User: The target is DUF1059 domain-containing protein: MKTMTCKQLGGACGLAFHANTFDEMAELSKNHGMEMFQKKDPDHLKAMKEMQQLMQSPEKMKKWFDDKQREFDALPDNK

The starting antibody Fv, with its heavy (HC) and light (LC) chains each numbered sequentially, is: VH: QVQLQESGPGLVKPSETLSLTCTVSGFTNFFEQDHWVRQAPGKGLEWLGVIFRGGNTHYNTPFTSRLTISVDTSKNQFSLKLSSVTAADTAVYYCARSWLFVIEHWGQGTLVTVSS VL: EIVLTQSPDFQSVTPKEKVTITCRASQSVRTYLHWYQQKPDQSPKLLIKHGSRLQSGIPSRFSGSGSGTDFTLTINSLEAEDAATYYCQQTESYPFTFGQGTKLEIK

Predicted complex (target, then binder):
Amino acid sequence: MKTMTCKQLGGACGLAFHANTFDEMAELSKNHGMEMFQKKDPDHLKAMKEMQQLMQSPEKMKKWFDDKQREFDALPDNK
Amino acid sequence: QVQLQESGPGLVKPSETLSLTCTVSGFTNFFEQDHWVRQAPGKGLEWLGVIFRGGNTHYNTPFTSRLTISVDTSKNQFSLKLSSVTAADTAVYYCARSWLFVIEHWGQGTLVTVSS
Amino acid sequence: EIVLTQSPDFQSVTPKEKVTITCRASQSVRTYLHWYQQKPDQSPKLLIKHGSRLQSGIPSRFSGSGSGTDFTLTINSLEAEDAATYYCQQTESYPFTFGQGTKLEIK
């Protein structure tokens, strides 16, 4: 089980996510982002806009995904 | 739950413009992209293009001069316009939504026939 | 443009048998290769993402493997409802492209 925060995954807060795979980690972050978008949280809306502009091309999207996968793989287990 | 529904005319005359709208329901974040994909009768899937939440687009090479994809985020809709159509443009048209370019949600598809 | 070539184009198969479908890319797509199932008169459905990651809700008899240029979709014990056309798609670079499809039928 590994831990990453909302901010580490392109968000705006310190909420921690715990998952055994990066796919599960990304899904948790996606769900949190949906909640923050629904609430119209200004810090998350700003972070989301910045991420959207960063990820305009498939090359940048893949690089972001690959970098976060690598970051996850390098993390120690919490258990 | 994300759901997509295509709407628009099912019959279009040659040389005219094919126009479709996709209405999306459900809450999503802005890491998602919206796509148009078509399938001619008895044929495979053909990717037409993608639009980002900010409005940037990428089109498949044969369509760069005829295709326009646009988004209306206030209505949670995106659209397709394909100009100068011929019988070769007869197909089922799907709208689709991807997260990090992986298409997780497809519309039901709508058949568009190009005929005089 | 990256061309994806699937093999076979068509296969008639017996239930409970193992089925293997391949997708070959004209240049490396790394792991940005995804598999979709399309049953007759239905929309496509995502099966496998990033070469080998099973989508939530998809039966475990489906699996994917490969990276670079050579990818495989495997159905380990074919069920009757698996009769469909299967497509690979790459998202390594624009334009995104699909393979030509592999149609599976039940004997």

Expert: Every structure here, and every gain, loss or lack of change in binding, is a computational estimate rather than a measurement.

User: Would you keep the HC H58Y design or drop it?

Expert: Keep it; predicted binding improves, making it the current lead. The histidine in CDR-H2 has no steady target contact. Tyrosine packs against target S57 and P58 and hydrogen-bonds to the backbone of target Q56. Its longer reach toward this loop seems to outweigh LC Y94 losing touch with P58.

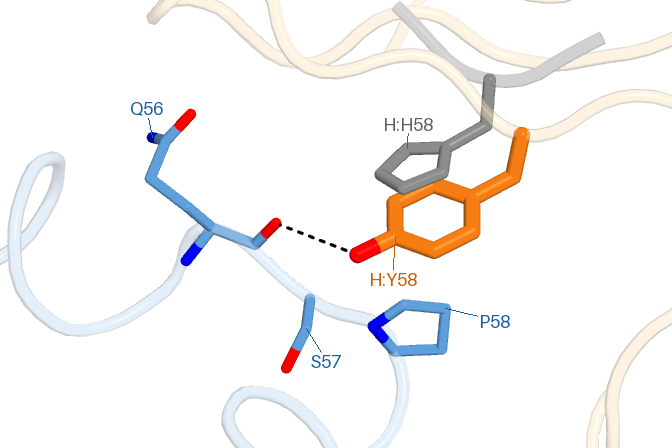
HC H58Y beside target Q56, S57 and P58, with the old side chain gray, the new one orange and target residues blue. Only one of the repeated predictions is pictured each time, with dashes for its possible hydrogen bonds; the text follows the consensus of the predictions, so the two can differ.

User: Can you tell me whether LC H50P improves or worsens binding?

Expert: Worsens it, by prediction. The histidine in CDR-L2 rests against target F65, whereas proline makes no lasting contact, and LC Y32 stops packing against target D66. Proline's constrained backbone may also disturb the loop.

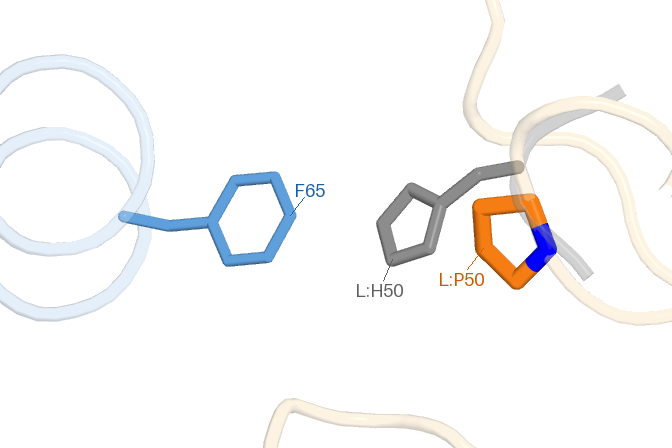
LC H50P with target F65.

User: Does the HC G55F design hold on to the target more tightly?

Expert: Seemingly not; its modelled grip loosens. This CDR-H2 glycine only grazes target Q56, and phenylalanine finds no steady partner. Some contacts form elsewhere, but HC Y58 loses its hydrogen bond and HC F52 leaves target M55. The ring probably unsettles its neighbours without contributing anything itself.

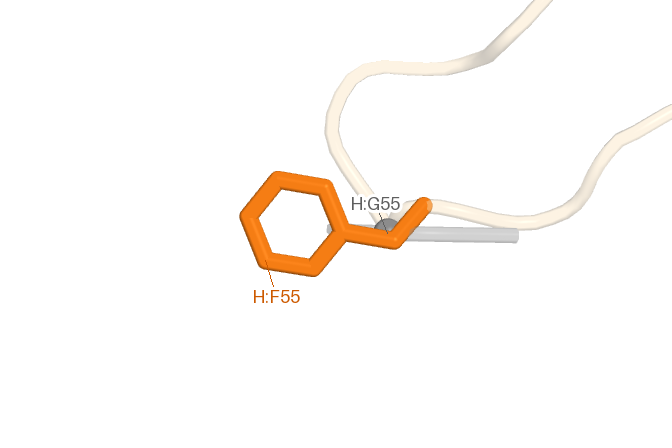
HC G55F, with no target residue near enough to draw.

User: What would you expect LC R30Y to do to the strength of binding, if anything?

Expert: I would expect it to weaken binding. The arginine in CDR-L1 forms a salt bridge with target D66, while tyrosine merely brushes target K62. A neutral ring cannot replace that charge pairing, which is the likely cost.

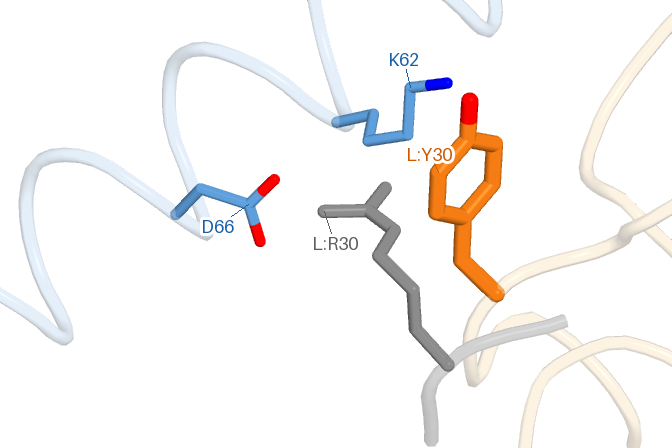
LC R30Y with target K62 and D66.

User: Would you keep HC L100I or drop it?

Expert: Either way; predicted binding hardly shifts, so the current lead retains leucine. Both side chains sit against target M61, W64 and F65 from CDR-H3. This hydrophobic helix face apparently accepts either branching pattern in a side chain of the same size.

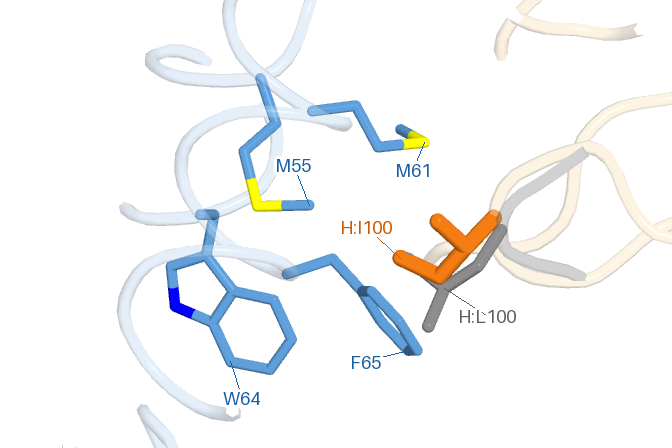
HC L100I among target M55, M61, W64 and F65.

User: Does LC Y32E improve or worsen binding to the target?

Expert: It is predicted to worsen it. The tyrosine in CDR-L1 lies against target K62, F65 and D66 and hydrogen-bonds to D66. The glutamate design's placement is too uncertain to read contacts from. Losing the ring and bringing a negative charge near D66 are plausible causes.

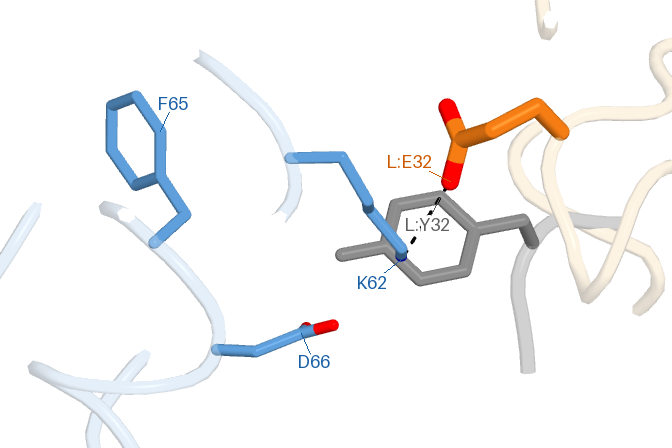
LC Y32E with target K62, F65 and D66.

User: Does the HC W99D design grip the target more tightly?

Expert: Seemingly not; its computed grip loosens. The tryptophan in CDR-H3 covers target A26 and K30. Aspartate trades that packing for a salt bridge with K30, which suggests that a broad nonpolar surface is worth more against this helix than an added charge pair.

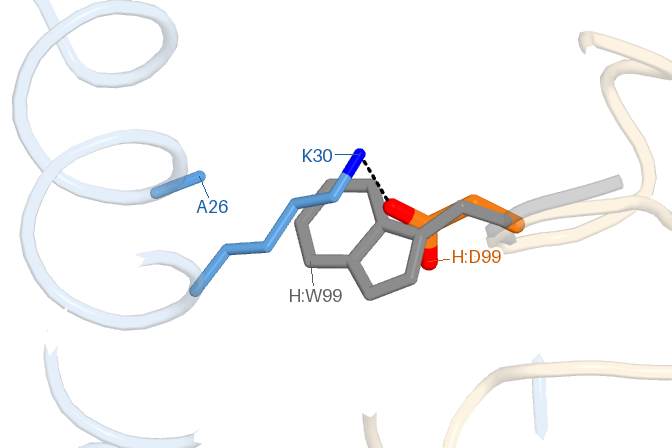
HC W99D with target A26 and K30.

User: What effect, if any, would you expect from LC Y32Q?

Expert: Weaker binding is expected. Glutamine still touches target K62 but gives up tyrosine's packing with target F65 and D66, along with the hydrogen bond to D66. Since neutral glutamine and charged glutamate both fall short, the missing phenol ring is probably the shared problem.

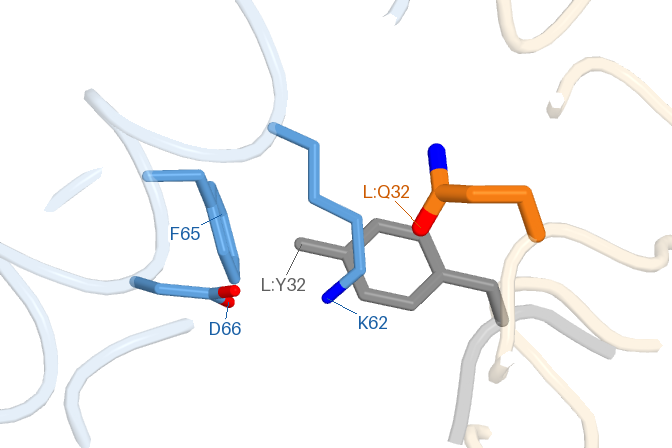
LC Y32Q with target K62, F65 and D66.

User: Is HC F31L one to keep or to drop?

Expert: Keep it; computed binding improves, and it joins HC H58Y in the current lead. Phenylalanine in CDR-H1 contacts target M51, while leucine reaches both M51 and Q52. HC F101 also gains packing with target K62, although HC Y58 loses its hydrogen bond. The smaller, branched side chain may fit this helix more snugly.

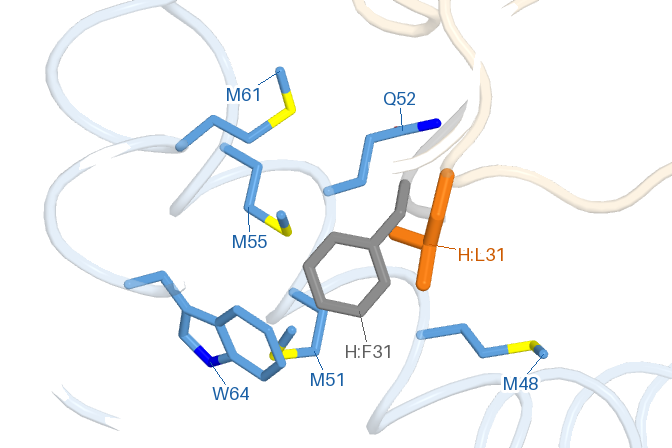
HC F31L among target residues including M48, M51, Q52 and M55.

User: Can you tell me whether HC N56R improves or worsens binding?

Expert: Worsens it, according to the prediction. The asparagine in CDR-H2 hydrogen-bonds to the backbone of target Q56. Arginine only skims target Q56 and S57, and HC Y58 comes away from S57. A short amide seems better matched to a backbone this close.

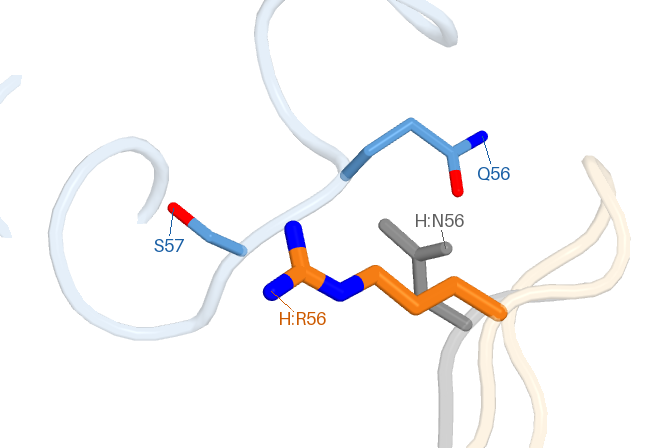
HC N56R with target Q56 and S57.

User: Does the HC L100Y design hold on more tightly?

Expert: Seemingly not; its predicted grip stays similar, and leucine remains. In the current lead, leucine meets target W64 and F65, whereas tyrosine meets only F65. HC W99 gains contact with F65 as LC Y32 and LC H50 lose it, so the larger ring appears to redistribute packing without net benefit.

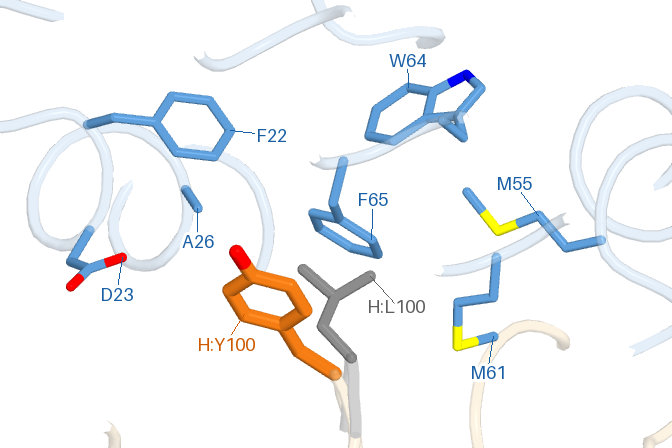
HC L100Y among target residues including M61, W64 and F65.

User: What would you expect LC R53Y to do to binding strength?

Expert: I would expect it to strengthen binding, and this design becomes the current lead. The arginine in CDR-L2 leans on target D23 without forming a salt bridge. Tyrosine keeps that contact and adds target T21, while HC Y58 regains its hydrogen bond to target Q56. Either change could contribute.

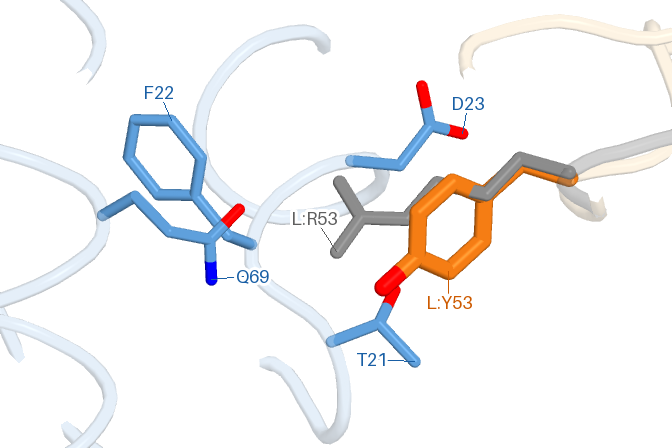
LC R53Y with target T21, F22, D23 and Q69.

User: Would you keep or drop LC Y53H?

Expert: Drop it; predicted binding suffers. Histidine touches target D23 and E24 where tyrosine touches T21 and D23. LC H50 gains a hydrogen bond to D23, but LC K49 loses its salt bridge there and HC Y58 loses its hydrogen bond. These mixed changes offer no clear explanation.

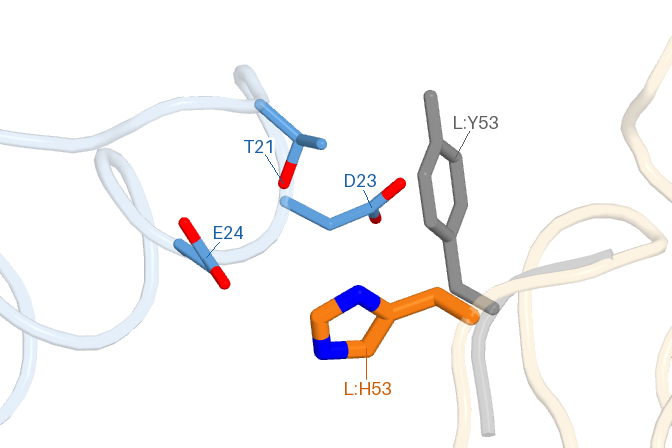
LC Y53H with target T21, D23 and E24.

User: Does HC F101L improve or worsen binding?

Expert: Improves it in the prediction, so the substitution enters the current lead. Phenylalanine in CDR-H3 contacts target M61 and K62; leucine settles against P58 and M61. LC Y32 gains a hydrogen bond to the target K62 backbone and LC H50 to target D23, although LC Y53 leaves target T21 and LC K49 loses its bridge to D23. Less bulk may let the neighbouring loops seat better.

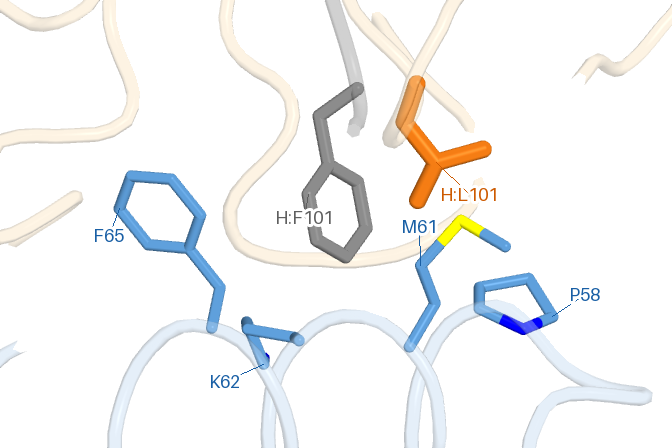
HC F101L with target P58, M61, K62 and F65.

User: Does the HC F52N design hold the target more tightly?

Expert: Seemingly not; its modelled grip loosens. The phenylalanine in CDR-H2 spans target Q56, S57, P58 and M61. Asparagine offers only a hydrogen bond to the Q56 backbone, while HC N56 and HC Y58 lose theirs to that backbone. The new bond apparently cannot repay the lost packing.

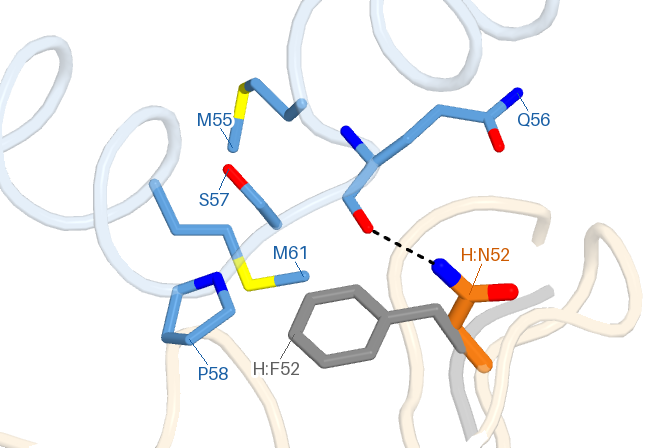
HC F52N with target M55, Q56, S57, P58 and M61.

User: What, if anything, would you expect LC Y53S to do to binding?

Expert: Probably nothing; predicted binding is about level, and tyrosine stays. Tyrosine now rests against target D23 and E24, while serine touches D23 and hydrogen-bonds to it. A ring therefore seems dispensable in this background. Tyrosine and serine share a hydroxyl that arginine and histidine lack, but the contacts do not establish that as the reason.

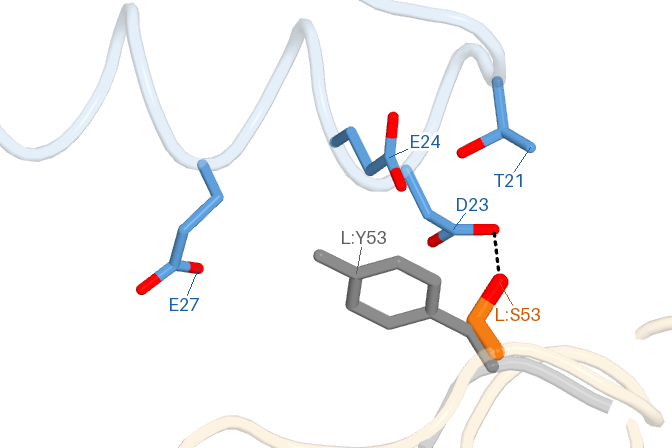
LC Y53S with target T21, D23, E24 and E27.

User: Would you keep the HC F30Y design or drop it?

Expert: Either way; computed binding barely moves, so phenylalanine stays. From CDR-H1 it lies against target F37, M48 and Q52. Tyrosine preserves those contacts, adds target K49 and hydrogen-bonds to Q52 through its own backbone. The shared ring probably does most of the work.

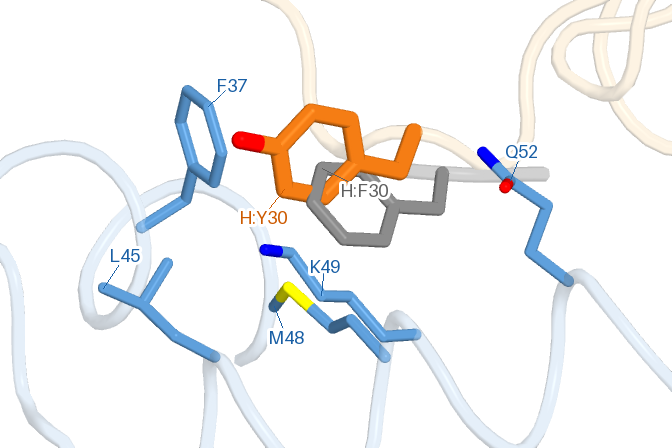
HC F30Y with target F37, L45, M48, K49 and Q52.

User: Which design ranks best overall?

Expert: The one combining HC F31L/H58Y/F101L with LC R53Y. Its predicted binding is far better than that of the starting design, and its interface is modelled with confidence.

Its sequence is: VH: QVQLQESGPGLVKPSETLSLTCTVSGFTNFLEQDHWVRQAPGKGLEWLGVIFRGGNTYYNTPFTSRLTISVDTSKNQFSLKLSSVTAADTAVYYCARSWLLVIEHWGQGTLVTVSS VL: EIVLTQSPDFQSVTPKEKVTITCRASQSVRTYLHWYQQKPDQSPKLLIKHGSYLQSGIPSRFSGSGSGTDFTLTINSLEAEDAATYYCQQTESYPFTFGQGTKLEIK

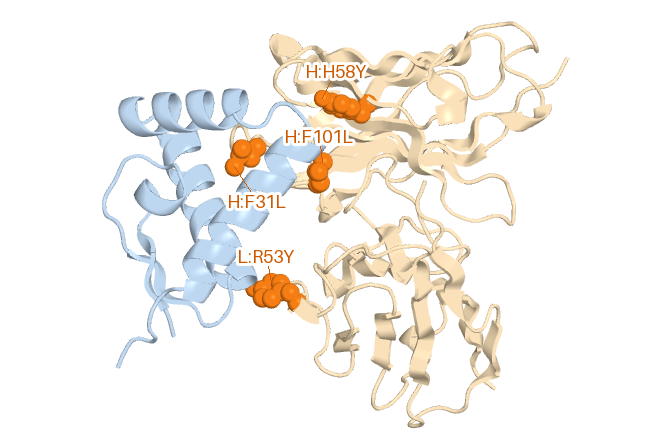
The whole final complex, with the target pale blue, the binder pale orange and side chains that differ from the start as orange spheres.

User: What does this target want from a binder?

Expert: The predictions favor well-fitted nonpolar packing supported by specific polar contacts. Leucine is preferred to phenylalanine at HC 31, against target M51, and at HC 101, against target P58 and M61. HC 100, facing target F65, accepts leucine, isoleucine or tyrosine.

Aromatic side chains are favored at HC F52 and HC Y58 along target Q56 to P58, at HC W99 over target A26 and K30, and at LC Y32 against target K62, F65 and D66. Phenylalanine and tyrosine serve about equally at HC 30, beside target F37 and M48.

Among polar contacts, the predictions favor the short amide of HC N56 at the target Q56 backbone and the positive charge of LC R30 opposite target D66. Near target D23, LC 53 does best with tyrosine or serine.

They argue against proline at LC 50, a bulky ring in place of HC G55, arginine at HC 56 and histidine at LC 53. They also disfavor exchanging the rings of HC F52, HC W99 or LC Y32 for smaller polar or acidic side chains, even where a new hydrogen bond or salt bridge results.